A cysteine on a helix, with leucines and threonines around it and charged residues at the rim, marks our site on a DNA repair ATPase from Pasteurellaceae. Our binder is a nanobody, and both chains are numbered sequentially. Every structure and binding outcome here is computed, not measured.

The target, possibly a single domain: MAYTLDKKLKELEFERKQVREHLSLLDDKIYTLRKAIQIMEEEHRDVTEYDTSQFQYRTRRRRFTTNSATLIICLLKTEPNRYWRVEEITKEILIADNQPNTPVNRTYIKNVHAAMDRLLKKGIVERQSDKAHKVALWRLKTEK

The starting nanobody: EVQLVESGGGLVQAGGSLRLSCVASGINIGLYGAAWYRQPPGNERDWVATIFHGRPRYADSVKGRFTVSRDNAKNTLYLQMNSLEPEDTATYYCWDLLYDIWGQGTLVTVSS

Here is the predicted structure of the unmutated complex.
Amino acid sequence: MAYTLDKKLKELEFERKQVREHLSLLDDKIYTLRKAIQIMEEEHRDVTEYDTSQFQYRTRRRRFTTNSATLIICLLKTEPNRYWRVEEITKEILIADNQPNTPVNRTYIKNVHAAMDRLLKKGIVERQSDKAHKVALWRLKTEK
Amino acid sequence: EVQLVESGGGLVQAGGSLRLSCVASGINIGLYGAAWYRQPPGNERDWVATIFHGRPRYADSVKGRFTVSRDNAKNTLYLQMNSLEPEDTATYYCWDLLYDIWGQGTLVTVSS
Repeated sequence: MAYTLDKKLKELEFERKQVREHLSLLDDKIYTLRKAIQIMEEEHRDVTEYDTSQFQYRTRRRRFTTNSATLIICLLKTEPNRYWRVEEITKEILIADNQPNTPVNRTYIKNVHAAMDRLLKKGIVERQSDKAHKVALWRLKTEK
Repeated sequence: EVQLVESGGGLVQAGGSLRLSCVASGINIGLYGAAWYRQPPGNERDWVATIFHGRPRYADSVKGRFTVSRDNAKNTLYLQMNSLEPEDTATYYCWDLLYDIWGQGTLVTVSS
């Protein structure tokens, strides 16, 4: 009886910790949106006079919210015989990270290149040179 | 206990349809991708279809005939197989890409 209750208590404590993490993430999002609304109201009091055709809205897209190595490995498993360019990998894992409209820029490509180099050193992926287009092609290393 | 259990296989005539199910317990199936593979009698396992963050991919031999989908509420991966051909005869397996686990398989036989 006491052992079973202790195990259940630990499970509930772990769940409570996870709920607190999710709440903290929501608080961060709410804070960001409140600041954005405040800036819009202070700088653009007469919104009807503001030319929004020139407005460029930026979101934070410098980091993946999920472990990028995990996303890469799972992506490469989706078509096991396909060779991928890093740009293609970057686009797909941005979509998988809930960033489908994030442009594939140099920062993201460099992050994916670093992850691919680490996976190569671990023997998890292999690299092939496409001399016709002067780019590297990547896939999961086959057994053998 | 983590398990994947396939069902829905059986005997069907060429041109017919079947819907395979893969029910997961202990994990959320396909959270980071899940796939269907098949093993024809006396042959190796061949990739059939994958779904990754809601985006399906298919082997050329099944494009336009098979549809993979995932139902989060039921923790189930589906494979809708239409216009079946005798060459589709195989044991079909589901695979979770993140956890790297397989189901037991369900036999599909397509007769002429």

Each mutant is made from the baseline, our best design so far, and compared with it.

## Mutant 1: Y32W/T50V

Predicted binding after Y32W/T50V is reduced. The binder's Y32, in CDR1, lies against the target's T66, L71 and C74, while its T50, in CDR2, hydrogen-bonds to the target's T78 backbone. The mutant has no reliable pose. Either tryptophan's bulk or valine's missing hydroxyl could be responsible.

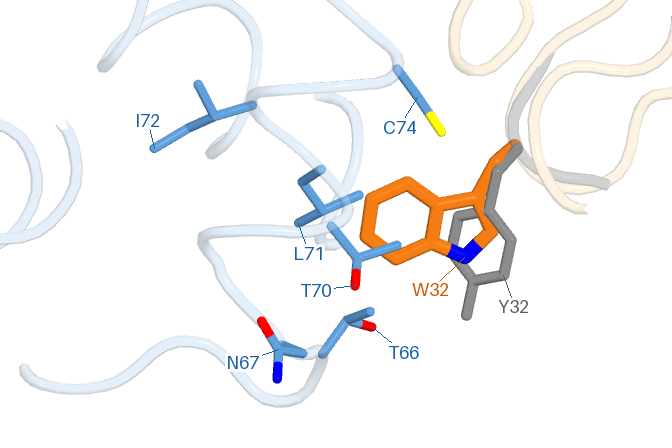
Y32W, overlaid on the baseline pose near T66, L71 and C74, with the old side chain gray, the new one orange and target residues blue. Only one of the repeated predictions is pictured each time, with dashes for its possible hydrogen bonds; the text follows the consensus of the predictions, so the two can differ.

## Mutant 2: R57Q

R57Q is predicted to lower affinity. This CDR2 arginine forms salt bridges with the target's E79 and E92, despite the target's positive R82 nearby. Neutral glutamine cannot form them, which may be why no convincing complex emerges.

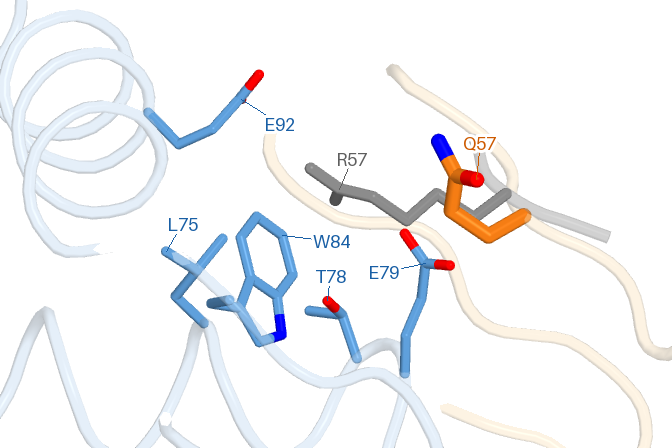
R57Q near the target's T78, E79 and E92.

## Mutant 3: F52M/R55S

With F52M/R55S, modelled binding drops sharply. In CDR2, F52 covers the target's C74, L75, T78 and A96, and R55 pairs with its E92 while resting on its I95. The placement becomes uncertain, and having removed both a ring and a charge, we cannot apportion blame.

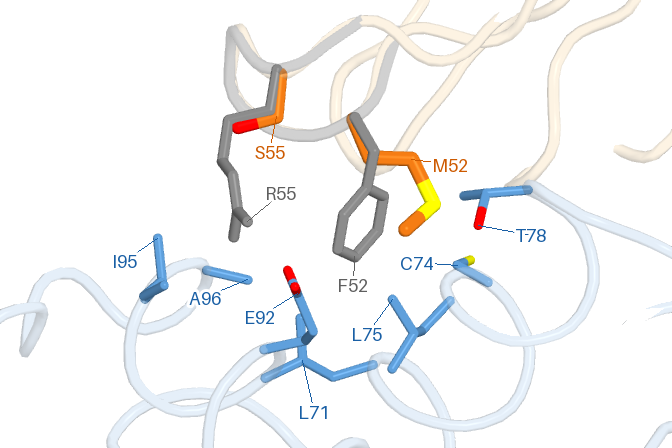
F52M/R55S, overlaid on the baseline pose near the target's L75, E92 and A96.

## Mutant 4: R55L/D100T

Expected binding after R55L/D100T is weaker. Leucine might still suit the target's I95, but cannot make a salt bridge to its E92. The binder's D100, in CDR3, only grazes the target's K77. Without a trustworthy pose, either swap remains suspect.

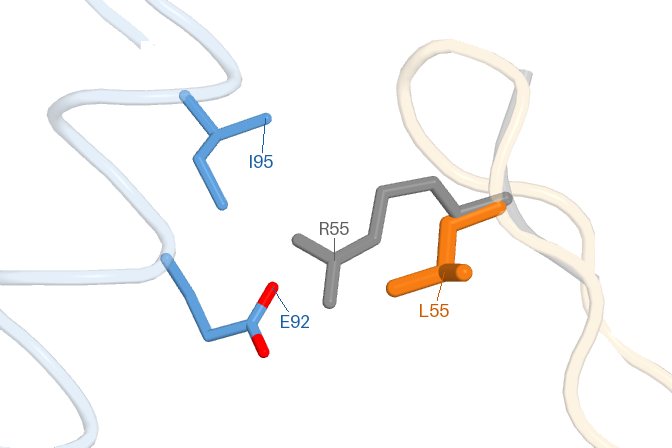
R55L, overlaid on the baseline pose beside the target's E92 and I95.

## Mutant 5: D100Q

D100Q comes out as strongly affinity-lowering in the prediction, with no settled pose. Aspartate's marginal contact with the target's K77 hardly explains so large an effect. Perhaps its negative charge matters at a distance, or it helps shape CDR3.

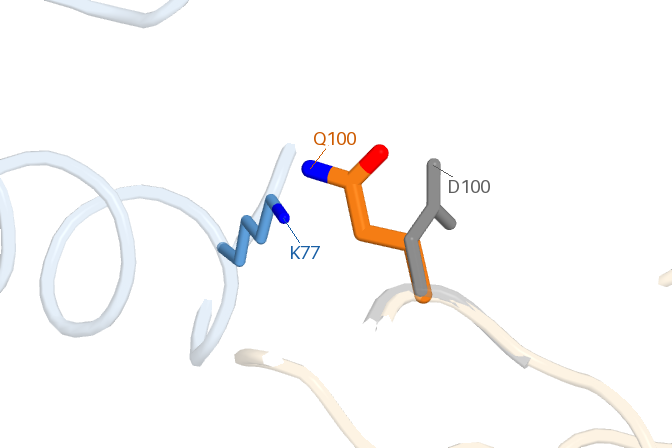
D100Q, overlaid on the baseline pose near the target's K77.

## Mutant 6: Y32L/F52Y

Given Y32L/F52Y, computed binding falls. Both binder positions border the target's C74: one loses its aromatic ring, and the other gains a hydroxyl. The arrangement is too uncertain to tell us which matters.

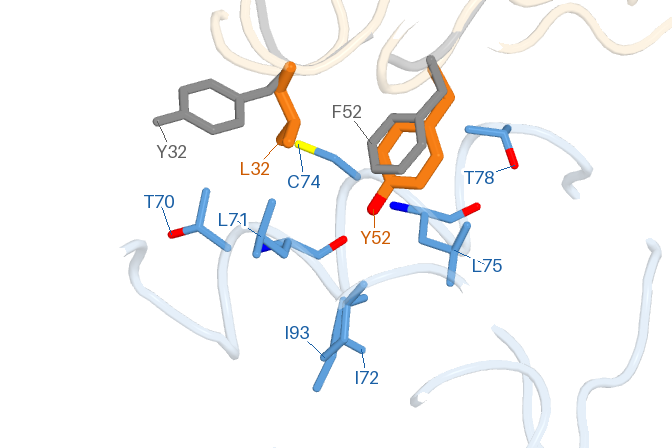
Y32L/F52Y, overlaid on the baseline pose around the target's L71, C74 and L75.

## Mutant 7: L97E

Predicted binding after L97E is greatly reduced. The binder's L97, in CDR3, nestles against the target's C74, K77 and T78, and its backbone hydrogen-bonds to K77. You might expect glutamate to welcome that lysine, yet no credible pose results. Burying a charge here probably costs too much.

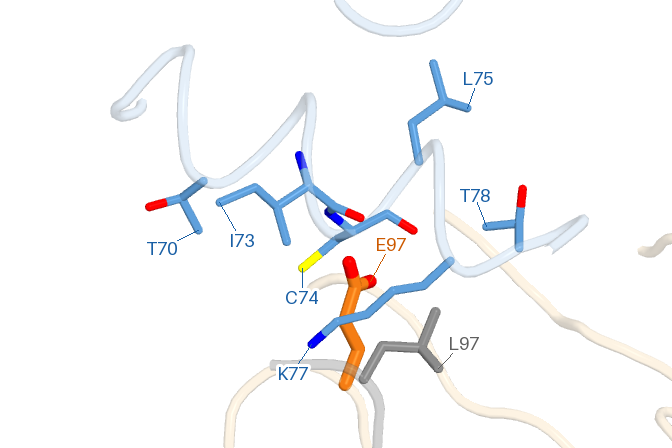
L97E, overlaid on the baseline pose by the target's C74, K77 and T78.

## Mutant 8: F52L/R55M

F52L/R55M is modelled as lowering affinity substantially, and its placement is unresolved. Both replacements are hydrophobic, but we give up the flat ring over the target's L75 and the charge facing its E92. Apparently hydrophobicity alone cannot serve this pair of positions.

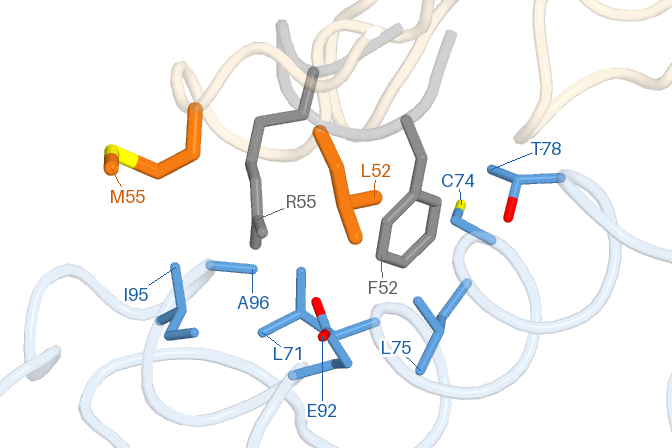
F52L/R55M near the target's L75, E92, I95 and A96.

## Mutant 9: L97D

With L97D, expected binding drops steeply, again without a dependable pose. Aspartate is shorter than glutamate but brings the same charge toward the target's C74 and T78. That strengthens our inference that this spot wants a nonpolar side chain.

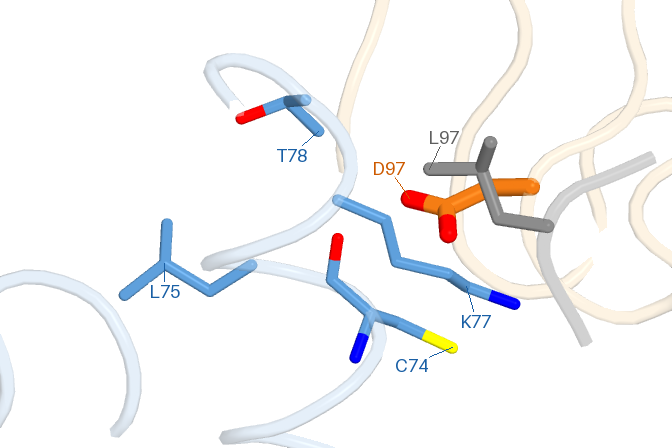
L97D beside the target's C74, K77 and T78.

## Mutant 10: R57K/L97R

Computed binding after R57K/L97R is much weaker, and the binder cannot be placed reliably. Lysine keeps the charge facing the target's E79 and E92, while arginine replaces a nonpolar contact with a positive charge beside the target's K77. Repulsion is plausible, though this mutant cannot isolate it.

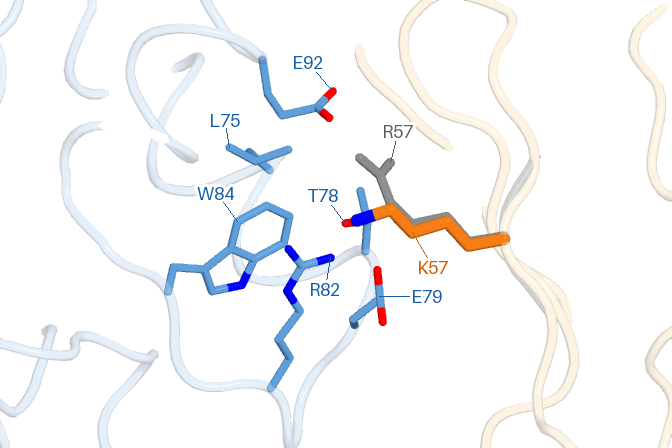
R57K, overlaid on the baseline pose near the target's E79, R82 and E92.

## Mutant 11: F52Y/D100V

F52Y/D100V is predicted to cut affinity heavily. We add a hydroxyl near the target's L75 and remove the acid near its K77. No clear pose survives. Since D100Q alone is so costly, losing the aspartate could be enough.

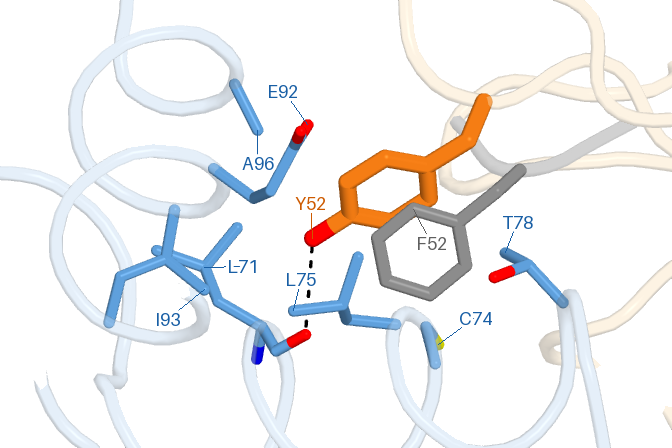
F52Y among the target's C74, L75, T78 and A96.

## Mutant 12: H53L

Given H53L, modelled binding declines. This CDR2 histidine touches the target's A96, seemingly a reasonable partner for leucine, yet the pose becomes doubtful. A flat ring may fit better than a branched chain.

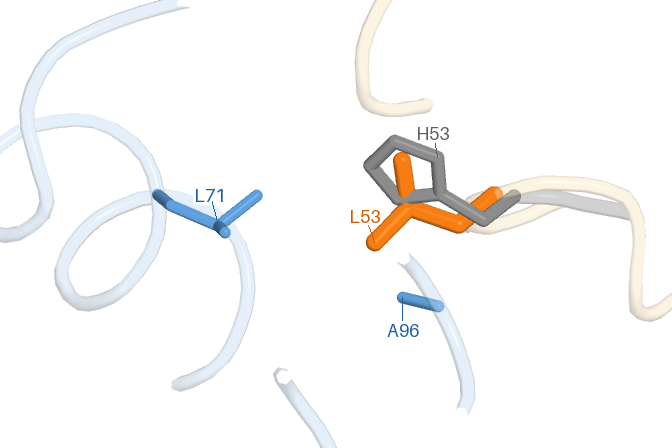
H53L near the target's L71 and A96.

## Mutant 13: R57K

Predicted binding after R57K alone is reduced, with no firm placement. So charge is not enough: arginine's broad guanidinium group may span the target's E79 and E92 as lysine cannot. The loss is smaller than with R57K/L97R, suggesting that L97R carries its own cost.

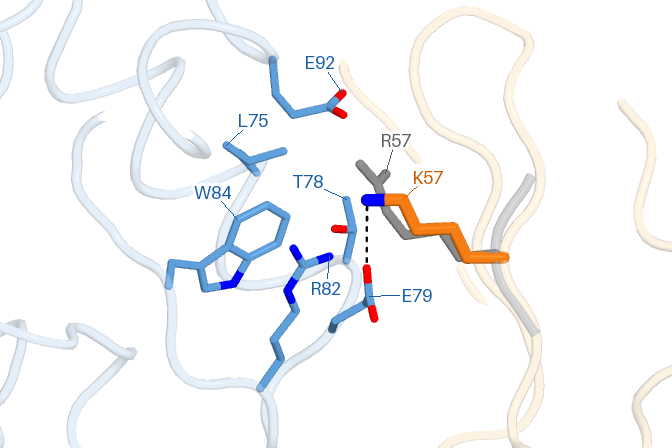
R57K near the target's E79, W84 and E92.

## Mutant 14: H53F

H53F is computed to enhance affinity, and becomes our baseline. Phenylalanine keeps the contact with the target's A96 and also reaches its Y31 and L71. The pose shifts, bringing the binder's L31 against the target's D28. Given leucine's result, the gain probably reflects a larger, nonpolar ring rather than hydrophobicity alone.

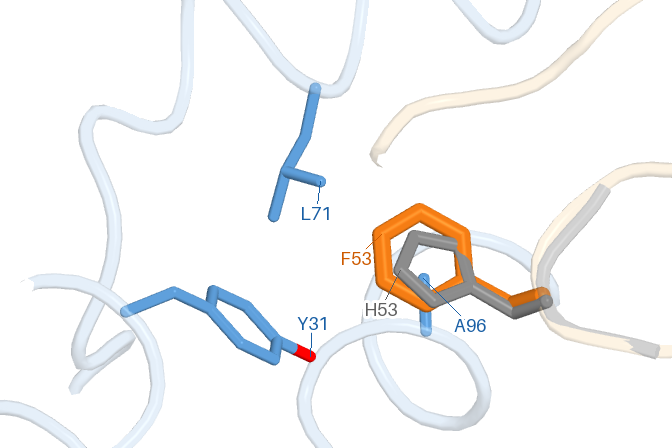
H53F with the target's Y31, L71 and A96, the old binder overlaid on the new pose.

## Mutant 15: F52Y/L97F

With F52Y/L97F, expected binding stays about level. Both rings keep their predecessors' contacts, and tyrosine adds a hydrogen bond to the target's L71 backbone. As the pose shifts, the binder's R57 gains a hydrogen bond to the target's T78, but binder residues L31, W47 and L98 lose contact with target residues D28, E79 and C74, respectively. Gains and losses may cancel, and we keep the H53F baseline.

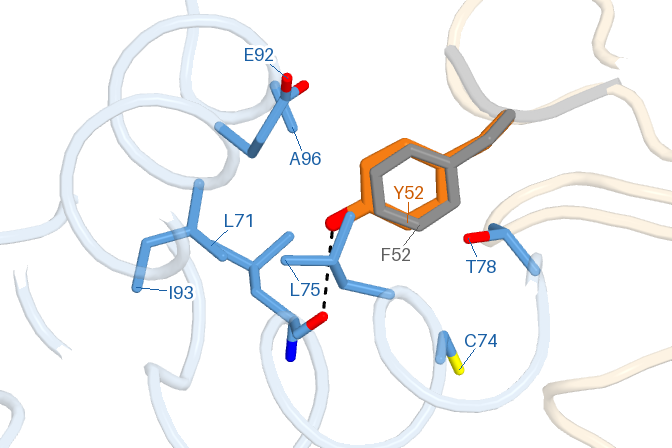
F52Y near the target's L71, C74 and L75, the old binder overlaid on the new pose.

## Mutant 16: T50S/L97F

Predicted binding after T50S/L97F is improved, and we carry both swaps forward with H53F. Serine preserves the hydrogen bond to the target's T78 backbone, and phenylalanine retains leucine's contacts with the target's C74, K77 and T78. The pose moves, and the binder's L31 and L98 lose the target's D28 and C74. These contacts don't explain the gain, and neither swap is tested alone.

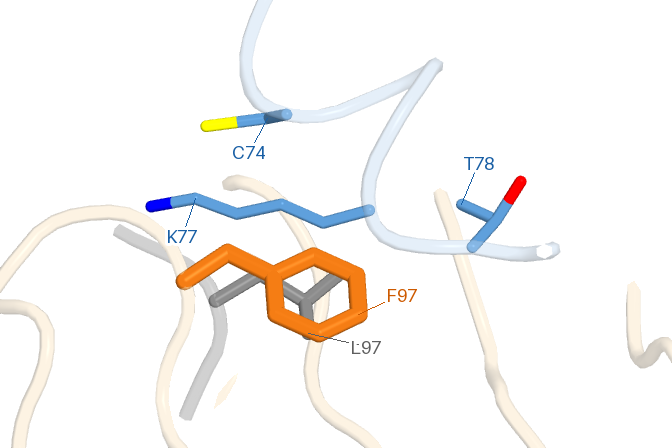
L97F against the target's C74, K77 and T78.

## Mutant 17: F97V

F97V is modelled as affinity-lowering, so the baseline stands. Valine still touches the target's C74 and K77, but loses its T78 and the backbone hydrogen bond to K77. The binder's framework residue W47 also loses its packing against that threonine. Valine is probably too small to fill this space.

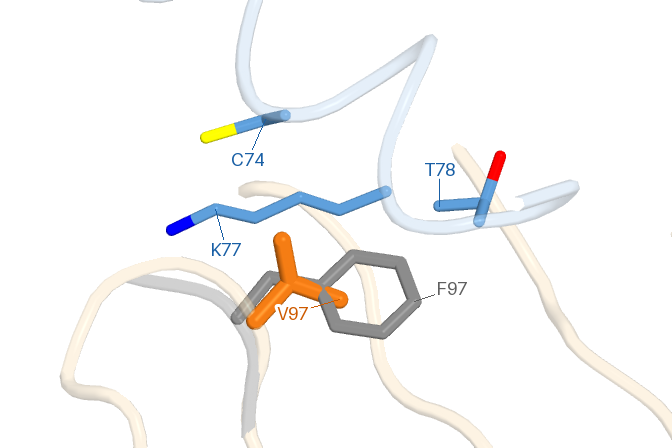
F97V by the target's C74, K77 and T78, the old binder overlaid on the new pose.

## What this target wants

Our best design carries T50S/H53F/L97F. Its predicted binding is far better than the start's, with moderate confidence in the interface.

Its sequence: EVQLVESGGGLVQAGGSLRLSCVASGINIGLYGAAWYRQPPGNERDWVASIFFGRPRYADSVKGRFTVSRDNAKNTLYLQMNSLEPEDTATYYCWDFLYDIWGQGTLVTVSS

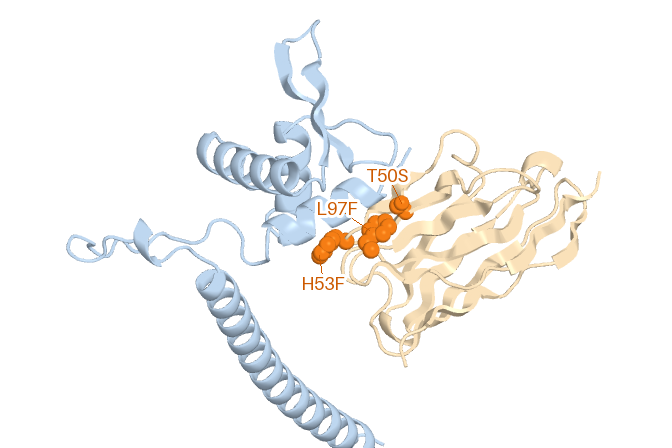
The final complex, with the target pale blue, the binder pale orange and the changed side chains as orange spheres.

The predictions favor aromatic cover for the target's helical patch around L71, C74, L75 and A96. On the binder, that means phenylalanine at 53 and a large nonpolar residue at 97, phenylalanine in our best design. Y32 and F52 complete the cover, though we only see them changed alongside other swaps.

They also favor keeping a small hydroxyl-bearing residue at binder position 50 which, like W47, hydrogen-bonds to the target's T78 backbone. At the rim, the binder's R57 pairs with the target's E79 and E92, its R55 also engages E92, and its W95 rests on the target's K77.

The computed results argue against a charge or a small side chain at binder position 97, leucine at 53, and replacing either arginine, even with lysine at 57. Keep D100 too: it scarcely meets the target, yet every mutant lacking it is predicted to bind worse.